Side-chain changes in a minibinder against a Streptomyces PqqD family protein

The target was a PqqD family protein from Streptomyces, possibly a single domain of it: MLTPPAHVHWAACGPTTTVVLNLHGDWTILDGDGHRIWQTLTTRGDLNALVHNIASRTGTTPDHAHAAVNTYLNHLCTLCLLTPNPRSRPRWWRRHR

The starting design was a 90-residue minibinder: SPNFRWEVKVKGDELIINIIDKENGVVYKVIFTKDGIIVSLYDLGDVENPLEVKEFKDIEEVLNFVEIDETSKEELKHLNSLLKKLLKLR

Predicted structure:
Amino acid sequence: MLTPPAHVHWAACGPTTTVVLNLHGDWTILDGDGHRIWQTLTTRGDLNALVHNIASRTGTTPDHAHAAVNTYLNHLCTLCLLTPNPRSRPRWWRRHR
Amino acid sequence: SPNFRWEVKVKGDELIINIIDKENGVVYKVIFTKDGIIVSLYDLGDVENPLEVKEFKDIEEVLNFVEIDETSKEELKHLNSLLKKLLKLR
Repeated sequence: MLTPPAHVHWAACGPTTTVVLNLHGDWTILDGDGHRIWQTLTTRGDLNALVHNIASRTGTTPDHAHAAVNTYLNHLCTLCLLTPNPRSRPRWWRRHR
Repeated sequence: SPNFRWEVKVKGDELIINIIDKENGVVYKVIFTKDGIIVSLYDLGDVENPLEVKEFKDIEEVLNFVEIDETSKEELKHLNSLLKKLLKLR
């Protein structure tokens, strides 16, 4: 699970843009699908649904769109805007069925 | 809103936002700086010659000046708050 580090802040700028501020005070502009990816991650939305939507809009396969999204996510990690977050699965959620 | 389009760029320490109102044919250019907020109003047909240029110290004055939807106003408030986190208040 990728999440923004504690000192990263962001704000939406209209329906298609997010500005992100890193811990050094640098601005990064995320527009188009970058904005949508960011909003999906930060609201814990369905990233697989977004991948399929991107594939449909761009006329590519879901596998190609998935690879492109992963490449973009890795780029955001190199900018220190996202970091891997270890997850543990509590025993309780496995029993909610 | 479908009638409001945003264009965003960064120049140095300044955040520059154009809010384009296609229905009324105007553009609000909002520049967040360390010294305040500069708002320029343009006719959509002539973005090289501002109809009005104002400087504000208070985001609420900006929100009273710009005629945009409430969601967009809340976004401007969040951007102002974000800028204040990184800049020392005067």

All structures and effects described here were computed, and none was confirmed by experiment.

The first variant, L79W, changed a leucine in the binder's second helix that rested against target A11 and C13. It was strongly disfavored by the calculation, and the starting design remained the current lead. The binder could no longer be placed reliably, probably because tryptophan was too large for a spot where the helix lay close to small target residues.

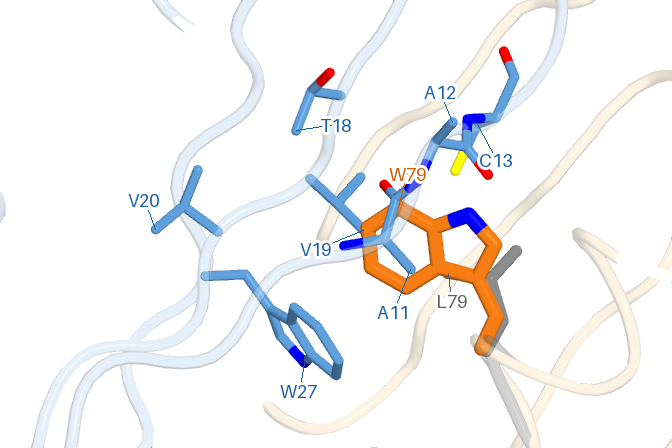
L79W is overlaid on the earlier design's pose, with the old side chain in gray, the new one in orange and target residues, including A11, C13, V19 and W27, in blue. Only one of the repeated predictions is pictured each time, with dashes for its possible hydrogen bonds; the text counts only contacts that most of the models share.

V10I added a methyl group to a valine in the binder's first strand that contacted target W27 and I29. The change was predicted to be harmless, but brought no gain and was not kept. Isoleucine met the same two residues, suggesting that either branched hydrophobic side chain could cover this patch.

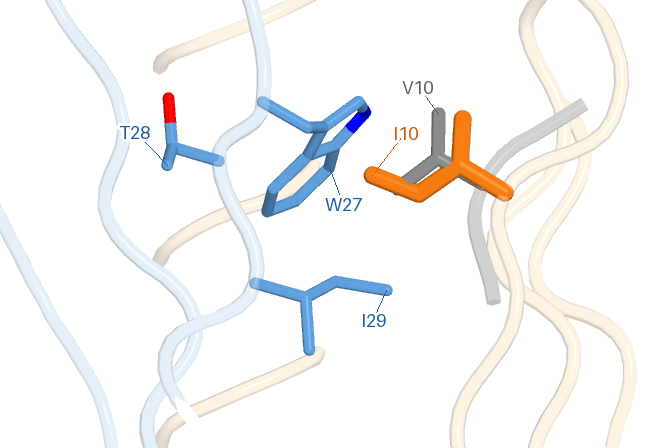
V10I is shown with target W27, T28 and I29.

In the second helix, H78E replaced a histidine that only grazed target A11. The predicted effect was neutral, and histidine stayed. Glutamate brushed target A11 and A12, apparently too lightly for its negative charge to matter.

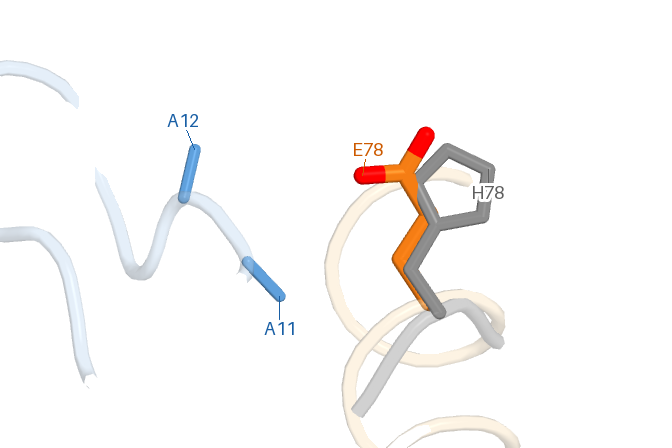
H78E is shown beside target A11 and A12.

V10W returned to the strand valine facing target W27 and I29. This change was computed to be unfavorable and was dropped. No dependable binding arrangement emerged. Since isoleucine had been tolerated, the site probably had room for an extra methyl group but not for a rigid double ring.

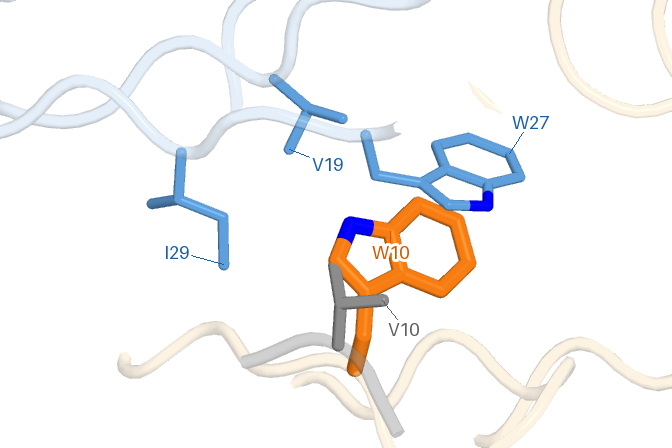
V10W is shown with target V19, W27 and I29.

L82H altered a helix leucine that lay across target H9, W10, A11 and W27. It was predicted to be harmful, so leucine was retained. The modelled complex became uncertain. A flat, polar histidine was likely a poor substitute on this largely aromatic surface, where burying its nitrogens without hydrogen-bond partners would be costly.

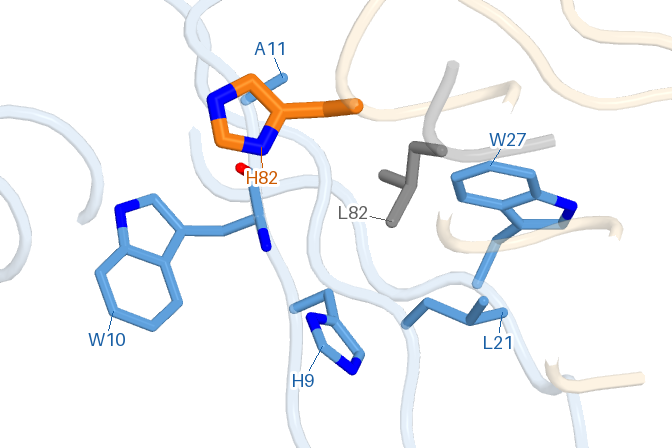
L82H is shown among target H9, W10, A11, L21 and W27.

L79Q put glutamine in place of the helix leucine next to target A11 and C13. The predicted effect was strongly negative, and the current lead stood. As with tryptophan, the binder's position was unresolved. Glutamine is close to leucine in size but polar, so the two variants together suggested that the site needed both moderate size and hydrophobic character.

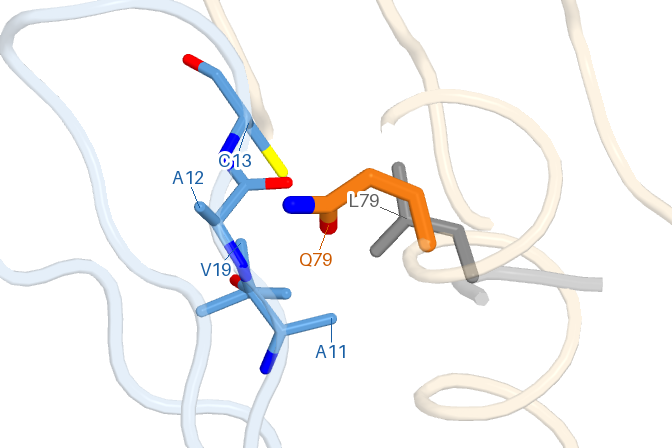
L79Q is overlaid on the earlier design's pose near target A11, A12, C13 and V19.

Farther along the helix, L86E changed a leucine in contact with target L21 and G25. The calculation disfavored it, and it was set aside. There was no trustworthy model of the new contacts, but a carboxylate may have been hard to accommodate beside a nonpolar side chain and the glycine backbone.

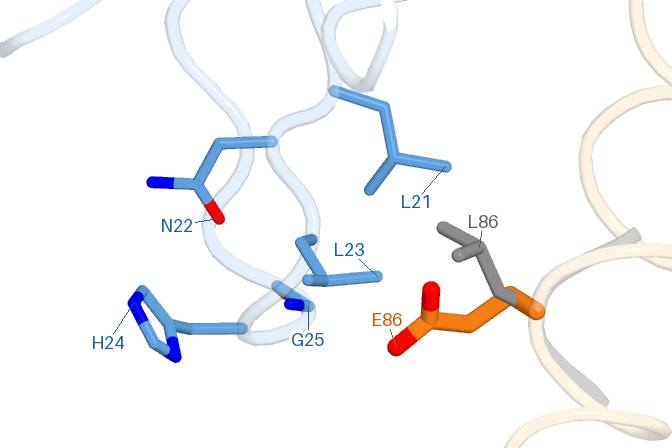
L86E is shown beside the target segment from L21 to G25.

E75P replaced a helix glutamate that leaned on target A12 and formed a hydrogen bond to the backbone of target G14. It was computed to be unfavorable and was not adopted. The prediction did not settle on a clear complex. Proline's side chain cannot form that hydrogen bond and tends to distort helices, and either could have contributed.

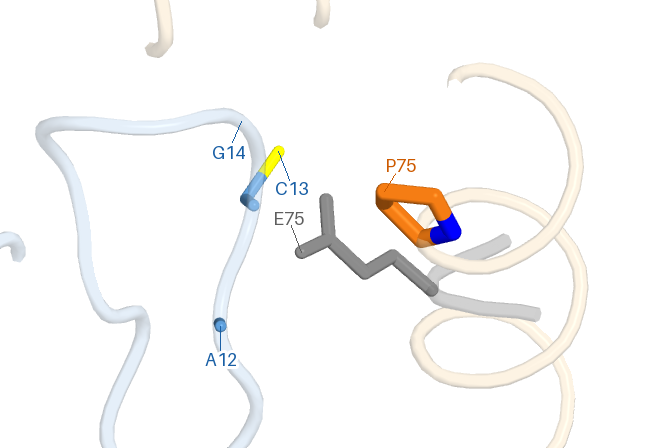
E75P is shown with target A12, C13 and G14.

E75K reversed the charge of the same glutamate, beside target A12 and G14. Lysine was also predicted to be harmful, leaving the starting design as the current lead. The binder's placement was again doubtful. Lysine suits helices well, so the likelier problem was that its longer, positive side chain fitted poorly against the target loop.

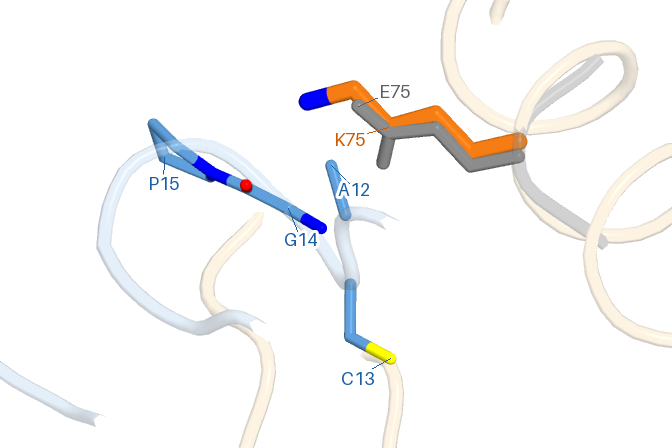
E75K is overlaid on the earlier design's pose near target A12, C13, G14 and P15.

L83Y changed a helix leucine that made only glancing contact with target W27. It was strongly favored by the calculation and became the current lead. Tyrosine settled against target W27, while binder V8 gained a contact with target V19. The aromatic ring may have covered the tryptophan better, or it may have helped indirectly by adjusting how the helix and strand sat on the target.

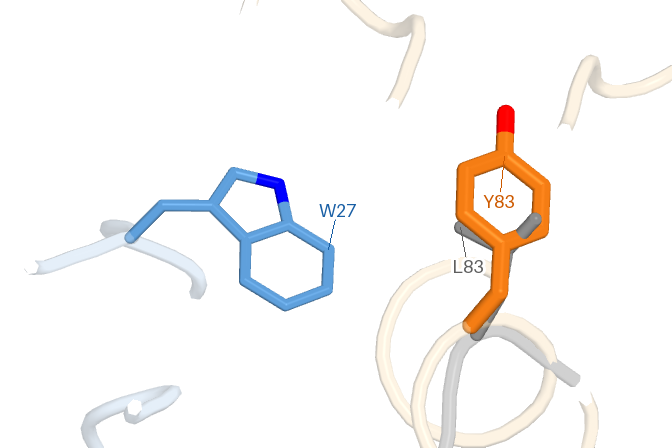
L83Y is shown next to target W27.

With Y83 in place, R90K changed the binder's C-terminal arginine, which lay beyond the helix and formed a hydrogen bond to the backbone of target G25. The predicted effect was positive, and the current lead became L83Y/R90K. Lysine only skimmed target H24 and G25, the hydrogen bond disappeared, and binder L89 lost its contact with target L21. These contacts did not explain the improvement.

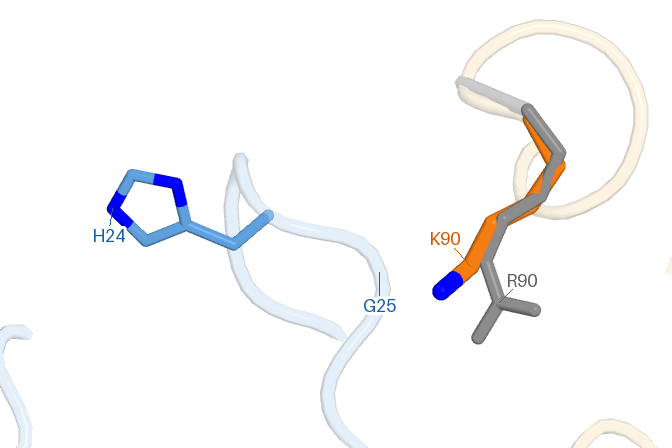
R90K is shown near target H24 and G25.

E75Q removed the charge from the helix glutamate, which in the current lead still formed its hydrogen bond to the backbone of target G14. The change was predicted to be harmless, with no advantage, and was not carried forward. Glutamine kept the bond and touched target A12, although binder Y83 lost its contact with target W27. Set beside proline and lysine, this suggested that side-chain shape and hydrogen bonding mattered more here than negative charge.

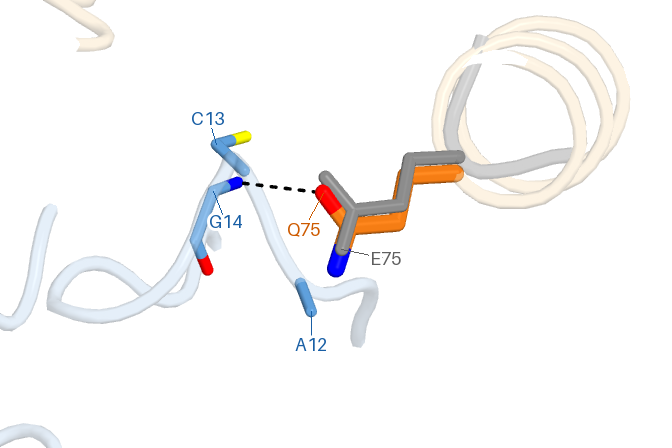
E75Q is shown with target A12, C13 and G14.

V8I enlarged a valine in the first strand that sat against target C13 and I29. It was computed to be strongly unfavorable, and valine stayed. Isoleucine kept both contacts and also reached target V19, while binder Y83 parted from target W27. That loss had come at no cost with E75Q, so the contacts alone did not account for the result. One possibility was that the extra methyl group crowded a closely fitted part of the interface.

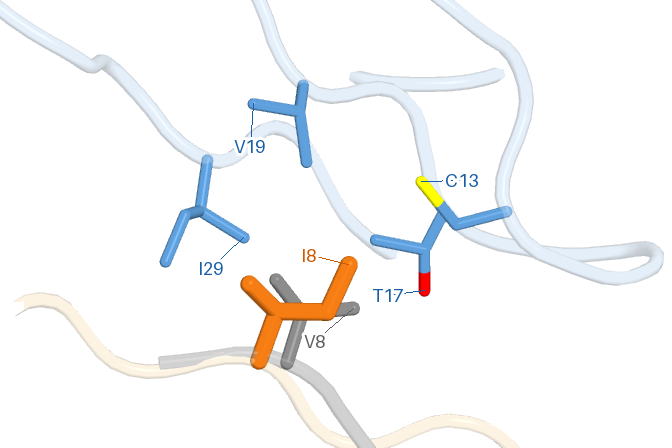
V8I is shown among target C13, T17, V19 and I29.

K85Y replaced a helix lysine lying alongside target H9. The calculation disfavored this variant, and the current lead was unchanged. Tyrosine contacted target H9 and L21, binder E75 picked up target A12, and binder L79 exchanged target A11 for V19 and W27. The ring may have nudged the helix into a less suitable position, though the contacts gave no clear cause.

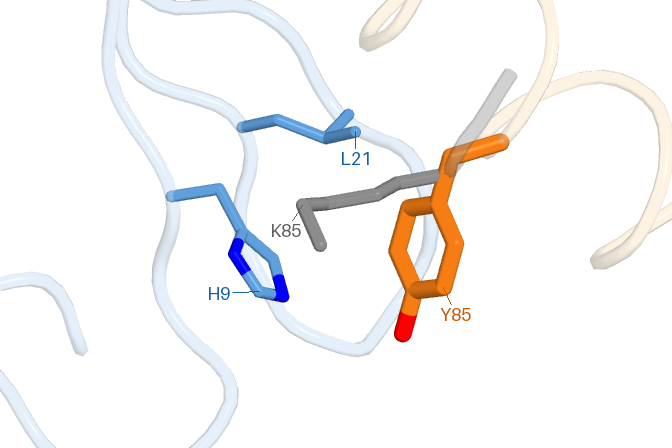
K85Y is shown beside target H9 and L21.

H78Y put a larger ring at the helix position where histidine lightly touched target A11. Its predicted effect was negative, and it was not kept. Tyrosine made fuller contact with target A11, but binder L79 again moved from that residue to target V19 and W27, and binder L82 lost target L21. Because glutamate had been tolerated here, the bulk of tyrosine was a plausible cause, perhaps through disturbing the neighboring leucines.

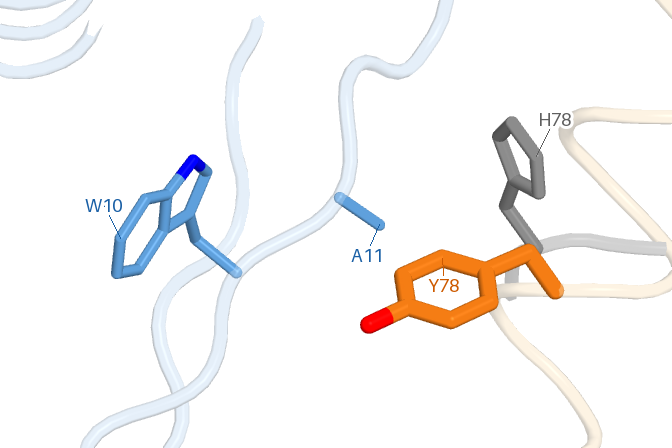
H78Y is shown with target W10 and A11.

L86S shortened the helix leucine that now contacted target L21, G25 and W27. It was predicted to be helpful and joined L83Y/R90K in the current lead. Serine still touched target L21 and W27. Binder H78 gained a hydrogen bond to the backbone of target W10, binder E75 met target A12, and binder L79 traded target A11 for W27. Binder L82 and Y83 lost their contacts with target L21 and W27, respectively. A small side chain may have let the helix resettle along the target strand. Glutamate's earlier penalty could then reflect its charge and greater length more than polarity itself, although it had been tested in the starting design.

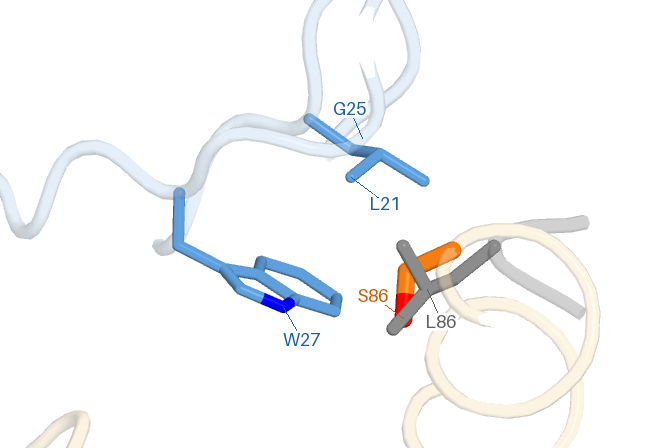
L86S is shown with target L21, G25 and W27.

The best design overall was L83Y/L86S/R90K, which the calculation strongly favored over the start and whose interface was predicted with confidence. Its sequence was: SPNFRWEVKVKGDELIINIIDKENGVVYKVIFTKDGIIVSLYDLGDVENPLEVKEFKDIEEVLNFVEIDETSKEELKHLNSLYKKSLKLK

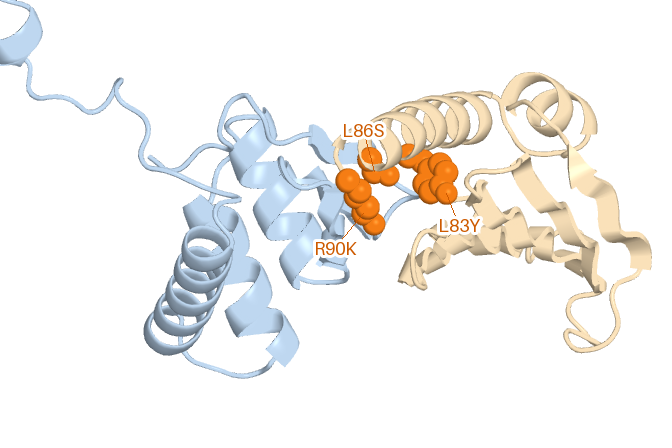
The whole final complex is shown with the target in pale blue, the binder in pale orange and the side chains of L83Y/L86S/R90K as orange spheres.

Taken together, the predictions favored a binder that covered the target's strands around A11 and W27, and the adjoining C13, with closely fitted hydrophobic side chains. On the binder's helix, leucine was preferred at positions 79 and 82. On its strands, V8 met target C13, V19 and I29 and was preferred even to isoleucine, whereas position 10 accepted either beside target W27. Binder W6 covered target C13 and G14, binder L15 met target W27, and binder L89 met target L21 and G25, but none of these was varied.

Around that core, the predictions favored glutamate or glutamine at binder position 75 for a hydrogen bond to the backbone of target G14. They also supported keeping binder H78 near the backbone of target W10 and binder K85 beside target H9, with a small, uncharged serine at position 86 and lysine at 90. Tyrosine at 83 gave the largest predicted gain, although its direct contact with target W27 did not persist in the final model. The binder changes to avoid, by these calculations, were polar residues at 79 and 82, extra bulk at 8, large aromatic rings at 10, 78, 79 and 85, proline or lysine at 75, and glutamate at 86.